Q: How does a small helical binder cover a hydrophobic patch while also satisfying the charged and polar groups around it? That is the problem at this site on a cyclic nucleotide-binding domain-containing protein from Tenacibaculum.

The target is: MNNDIRLFIGKFLDLPEEIITVFENLVEYTELPPMSYLAKTGEYSTDFFIVKSGIVRSYYLNNDGKENTRALFIPGYVTGPTSAMMRNIPSELNYQTLTKVTGYRGNFHELIKLTEKHHELALFYVKTLEDAFLKAEKIILDISTLNATERYTALREKIPNIDNILAQKYIASYLNITPVQLSRIRKKMYL

The starting 64-residue minibinder is: SPSDEELREILKELAKMYKAGGDLDEIIRRLEEALKQAKDEDLKSIIRFFLALVEFVAAFKRFR

Folding the sequences together gives this model.
Amino acid sequence: MNNDIRLFIGKFLDLPEEIITVFENLVEYTELPPMSYLAKTGEYSTDFFIVKSGIVRSYYLNNDGKENTRALFIPGYVTGPTSAMMRNIPSELNYQTLTKVTGYRGNFHELIKLTEKHHELALFYVKTLEDAFLKAEKIILDISTLNATERYTALREKIPNIDNILAQKYIASYLNITPVQLSRIRKKMYL
Amino acid sequence: SPSDEELREILKELAKMYKAGGDLDEIIRRLEEALKQAKDEDLKSIIRFFLALVEFVAAFKRFR
Repeated sequence: MNNDIRLFIGKFLDLPEEIITVFENLVEYTELPPMSYLAKTGEYSTDFFIVKSGIVRSYYLNNDGKENTRALFIPGYVTGPTSAMMRNIPSELNYQTLTKVTGYRGNFHELIKLTEKHHELALFYVKTLEDAFLKAEKIILDISTLNATERYTALREKIPNIDNILAQKYIASYLNITPVQLSRIRKKMYL
Repeated sequence: SPSDEELREILKELAKMYKAGGDLDEIIRRLEEALKQAKDEDLKSIIRFFLALVEFVAAFKRFR
């Protein structure tokens, strides 16, 4: 028996067995190669994705064409183009795998329909929204209050082996610094 | 007009106010002013992100 979805749900609520089965039938196991796109800026996509393994990033391009990584999604996280799913406008961000990614893909509008039929799924959805909000809140507060070294330290606490998993340029993009600046930070930390 | 460096210090102050449960309407007003004055595109993006988050919280509290 596949326990992945049961474990994911269990982080948020204890759901009746029949409701767990409804959610299991909504989602499909999916494997994605590195550097593939879940969604691109300007696309309509109504799929959410629960990460089981690997790393997904959200990023945008500024006026110079420079990539600015907004968030990293790791195992146990939910990702997807919120503007397309919730606001019915094209995605404002790119959602891209940085490694091989495995997980579960589902249709957001079908989830919403099911929440109208099953109150327990609505409660579960609310809990996932609260979790996503707190993650987004932490991102903006960290960007607003911490310097690059502090943000790098926080990133390594969240993903201890990040330096062995992602190329330096993606880490630098997430920290909003250059690879040269990141190299300098790393040197100071290993003295 | 304040420099982008001065605006980053203002953002730090506003983040501390937000964490402390400060007046959300005042934080929104000051973020809107900072957005008008920002010149750097990355700084504008950060301010917009922060503004959207605080506006969401403010609207949510109004319905509770």

A: Binder helices 1 and 3 meet a target helix bearing F133, I140, L141 and I143, with the target's polar Y60, R70, E137 and S144 nearby. All structures and outcomes here are computed predictions, untested by experiment.

Q: Take A15I with F49V. In helix 1, A15 grazes target L141, S144 and T145; in helix 3, F49 rests against target R70, I139 and I140.

A: The mutant comes out far behind in the prediction, with no reliable placement on the target. Isoleucine may crowd a tight spot while valine covers less surface, but their effects cannot be separated.

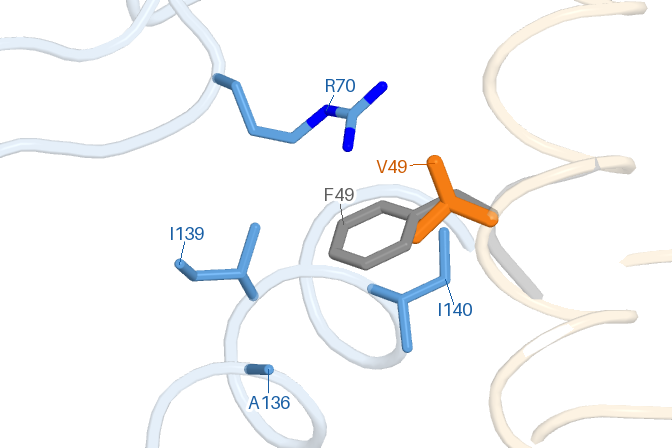
F49V overlaid on the earlier pose, with the old side chain gray, the new one orange, and target R70, A136, I139 and I140 blue. The close-ups each come from a single predicted structure, whose polar contacts are dashed; the discussion ignores those that don't recur across predictions.

Q: What about Y18A and K19A in helix 1? Both original residues touch target L141, and Y18 also hydrogen-bonds to target E137.

A: The calculation strongly disfavors them. No dependable pose emerges, probably because alanine supplies neither the hydrogen bond nor the reach to cover that leucine.

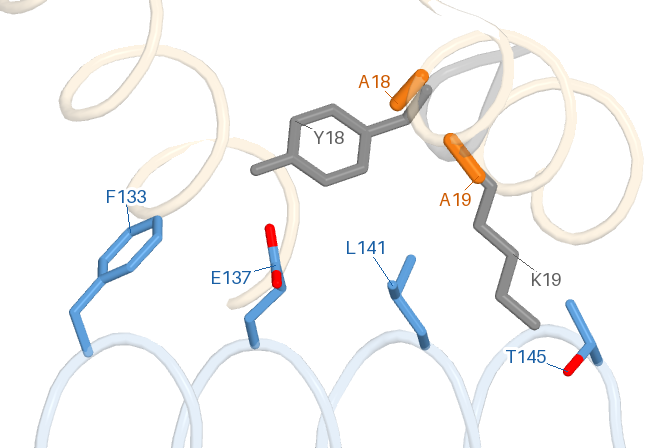
Y18A and K19A overlaid on the earlier pose, beside target E137 and L141.

Q: Suppose Y18R replaces that partner of target E137, while L11Y changes a helix 1 residue that brushes target S144?

A: That is far inferior by the score, and its placement is uncertain. Arginine could pair with glutamate in principle, but the lost ring or added bulk at 11 may matter more.

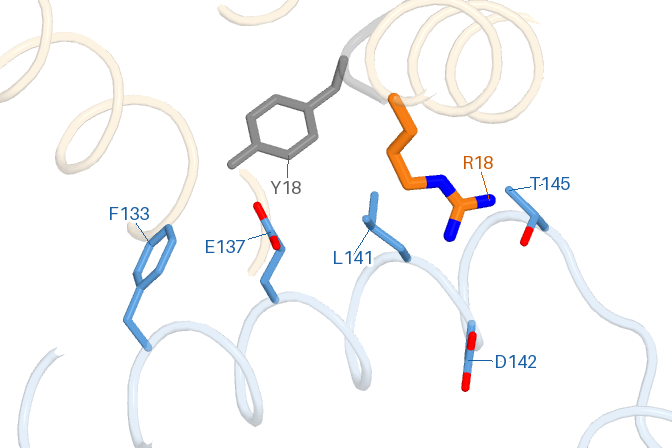
Y18R overlaid on the earlier pose, near target F133, E137 and L141.

Q: And A15N with K19F, where the alanine skims target L141 and the lysine lies against it?

A: They are predicted to weaken binding greatly, leaving no trustworthy contacts. Asparagine might bury an unpaired amide, or a rigid ring might fit worse than flexible lysine.

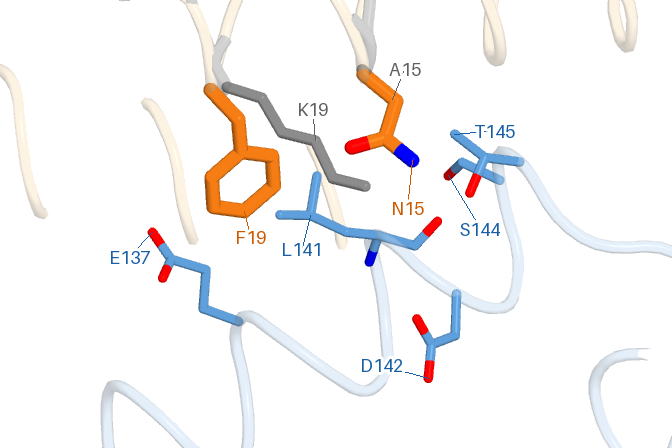
K19F and A15N overlaid on the earlier pose, near target L141, S144 and T145.

Q: K19G removes that side chain from target L141, and I46V shortens a helix 3 residue touching target I143. What happens?

A: This mutant comes out behind, without a settled pose. Both mutations remove nonpolar surface, and glycine may also loosen the helix.

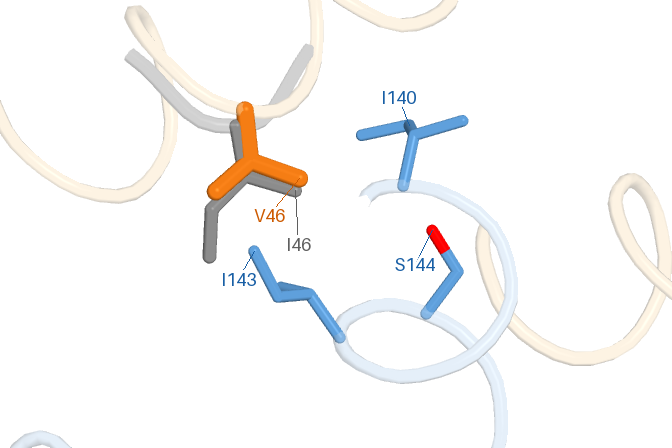
I46V beside target I140, I143 and S144.

Q: Consider K12L, Y18L and L53M. K12 in helix 1 meets target T145, Y18 bonds to target E137, and L53 in helix 3 lies against target F133 and E137.

A: By the score, the trio is far inferior. Its pose is unresolved. Leucine cannot make the tyrosine's hydrogen bond, though any of the three could contribute.

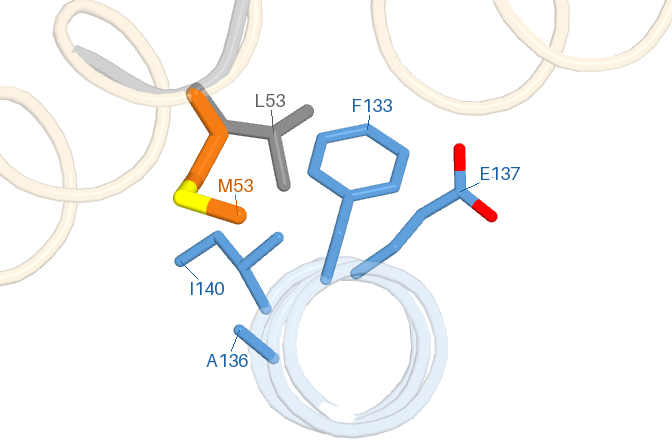
L53M overlaid on the earlier pose, among target F133, A136, E137 and I140.

Q: What if both residues over target L141 carry rings, through Y18H and K19F?

A: The pair is heavily disfavored by the calculation and cannot be placed with confidence. Histidine may be too short to reach target E137, although K19F also appears in an earlier losing mutant.

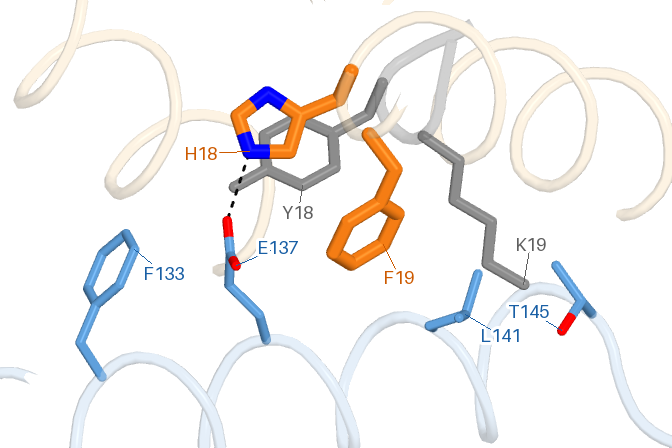
Y18H and K19F near target E137 and L141.

Q: How about K12N, at the contact with target T145, plus F49L, at the contact with target R70, I139 and I140?

A: It comes out about level in the prediction, so the starting sequence remains the working design. N12 still meets target T145, while L49 keeps only target I140. Binder F50 gains target S144 and binder L53 gains target I140, perhaps offsetting the lost ring.

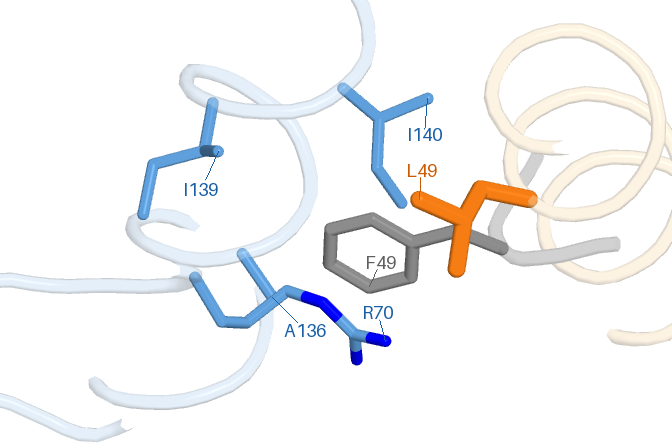
F49L beside target R70, I139 and I140.

Q: Now E41Y, S45I and F50Q, all in helix 3. E41 grazes target N63, S45 hydrogen-bonds to target Y60, and F50 covers target I140 and L141.

A: These are predicted to weaken binding, and no clear pose results. Plausible costs are the lost serine hydroxyl and a polar amide facing hydrophobic side chains.

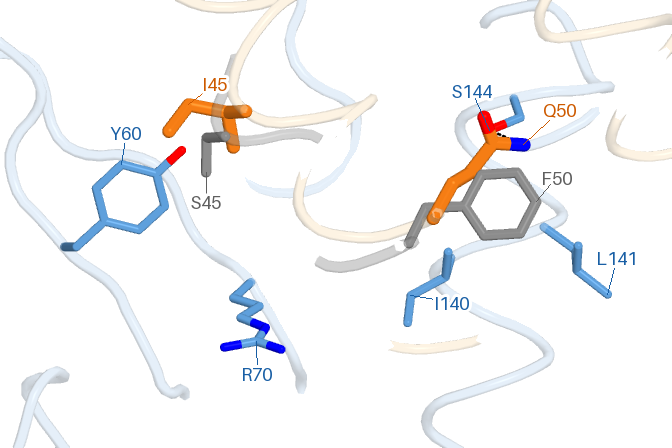
F50Q and S45I near target Y60, I140 and L141.

Q: What of K36R with F49Q? K36 in helix 2 has no lasting target contact, while F49 spans target R70, I139 and I140.

A: This comes out far ahead in the prediction and becomes the working design. R36 stays off the interface, and Q49 keeps only target I140. Binder I46 and F50 gain target S144, and binder L53 takes over from F50 on target I140. Glutamine may suit this border between hydrophobic and charged surface, though neither mutation is tested alone.

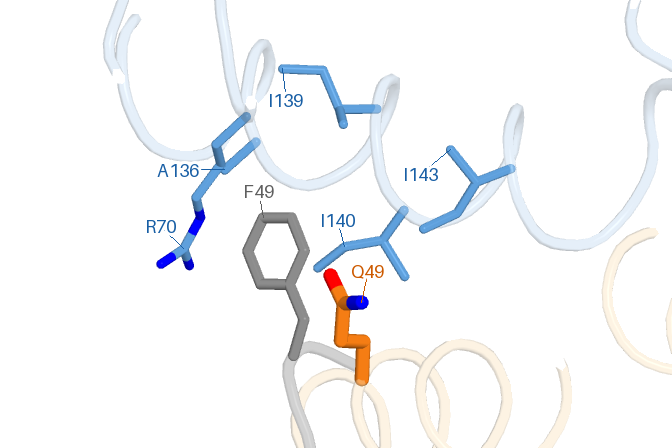
F49Q among target R70, I139, I140 and I143.

Q: From there, Q49M changes the glutamine on target I140, and K12L the lysine on target T145. How does that fare?

A: It is far inferior by the score, with no credible pose. Losing the amide may hurt, but K12L belongs to another poor mutant too, so the blame is uncertain.

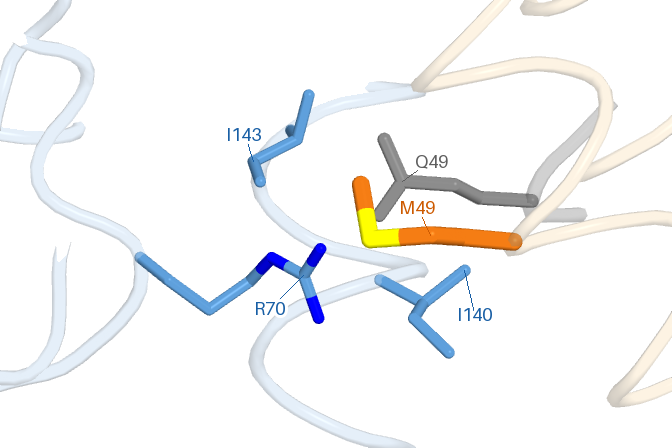
Q49M beside target R70, I140 and I143.

Q: And I10V in helix 1 with D40S in a loop? Neither original residue consistently touches the target.

A: The calculation favors the pair, and both are kept. The new residues also lack steady target contacts, so the interface does not explain the gain.

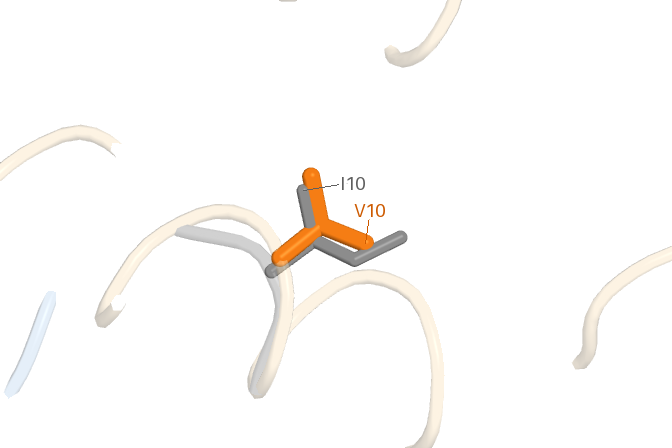
I10V, with no target residue near enough to draw.

Q: Take K16L, D42N and S45D. In the working design, K16 in helix 1 and S45 have no steady partner, and D42 in helix 3 skims target N176.

A: The score is essentially unchanged, and the mutations are dropped. L16 finds no partner, N42 brushes target N68 and N176, and D45 brushes target Y60, N62 and N68. Binder F50 regains target I140, but I46 and L53 each lose some packing, so the shifts may cancel.

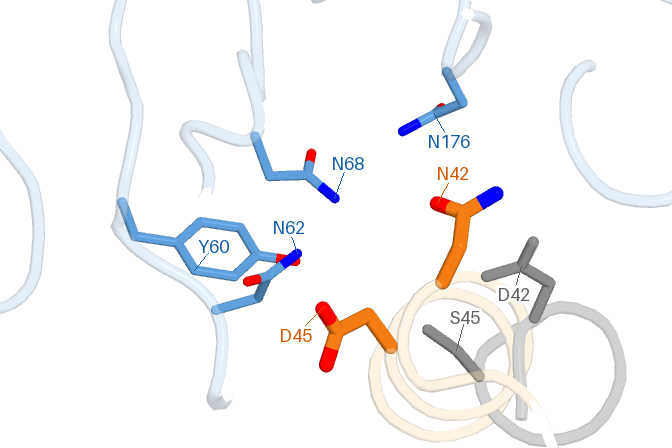
S45D and D42N near target Y60, N62, N68 and N176.

Q: What if K16L, at that unengaged position, accompanies L11N, whose leucine lightly touches target S144 and T145?

A: That is predicted to strengthen binding, and both join the working design. N11 hydrogen-bonds to target S144, and L16 settles against target T145. Binder I46 and F50 leave that serine, with F50 returning to target I140. An amide probably suits the serine hydroxyl better than leucine does, though L16 may share the credit.

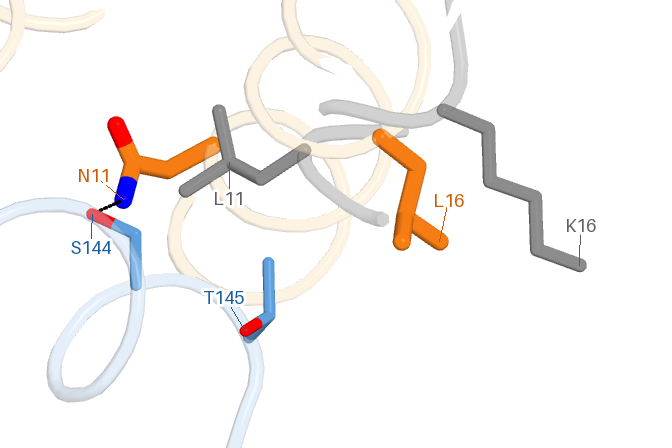
L11N and K16L beside target S144 and T145.

Q: Then N11D and L16F, altering those same contacts with target S144 and T145?

A: The prediction puts this mutant far behind, without a reliable pose. A partly buried charge could be costly at 11, or the ring could be too bulky at 16.

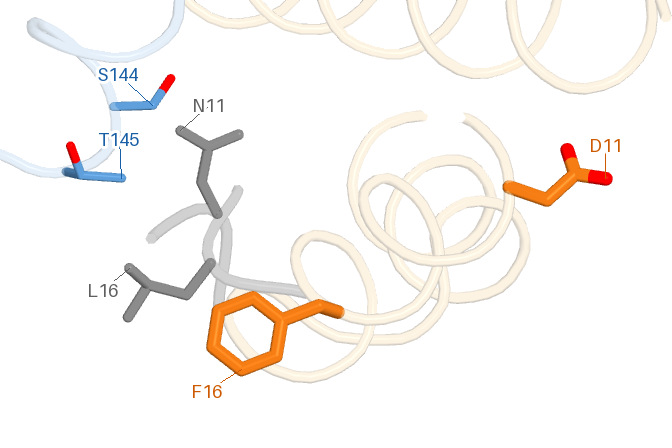
N11D and L16F overlaid on the earlier pose, beside target S144 and T145.

Q: What about P2M, D42N and S45D? Loop residue P2 and D42 currently lack steady target contacts, and S45 only grazes target Y60.

A: This is superior by the score, and all three are kept. M2 stays unengaged, but N42 hydrogen-bonds to target N176, D45 to target Y60, and the unchanged E41 to target N63. These bonds may explain the gain. Since D42N and S45D bring no advantage in the earlier mutant, the surrounding sequence, possibly including M2, seems to matter.

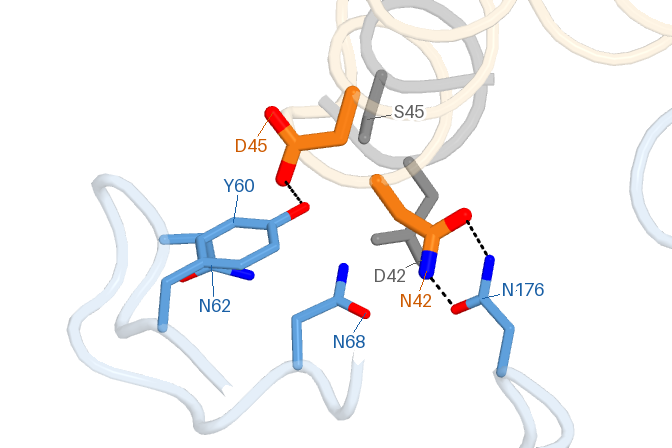
S45D and D42N with target Y60, N62, N68 and N176.

Q: Which design is best overall?

A: That working design, which comes out far ahead of the start in the prediction. It carries P2M, I10V, L11N, K16L, K36R, D40S, D42N, S45D and F49Q. In its confidently modelled interface, Q49 hydrogen-bonds to target R70.

Its sequence is: SMSDEELREVNKELALMYKAGGDLDEIIRRLEEALRQAKSENLKDIIRQFLALVEFVAAFKRFR

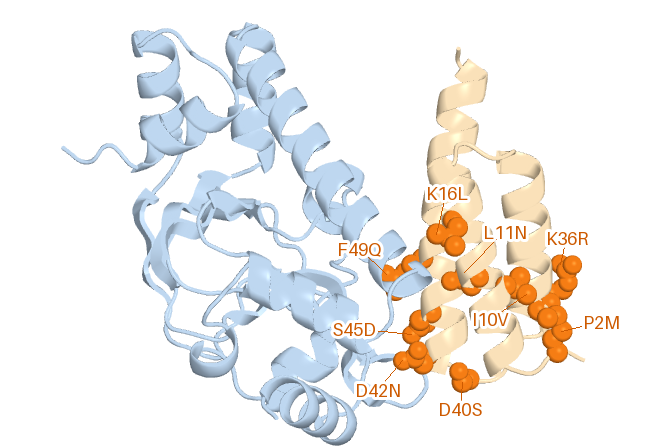
The whole final complex, with the target pale blue, the binder pale orange, and side chains differing from the start as orange spheres.

Q: So what does this target want from a binder?

A: The predictions favor a hydrophobic center with a polar rim. In the center, binder I46, F50, L53 and F56 cover target I143, I140, L141 and F133. Beside them, tyrosine at 18 bonds to target E137 and joins K19 over target L141, while K12 and L16 rest on target T145.

At the rim, they favor hydrogen-bonding side chains: N11 for target S144, Q49 for target R70, and E41, N42 and D45 for target N63, N176 and Y60.

They disfavor mutants that replace binder Y18 or K19, enlarge A15, shorten I46, make F50 polar, or combine a charge at 11 with a ring at 16. Because every mutant carries several mutations, these warnings apply most firmly to the combinations tried.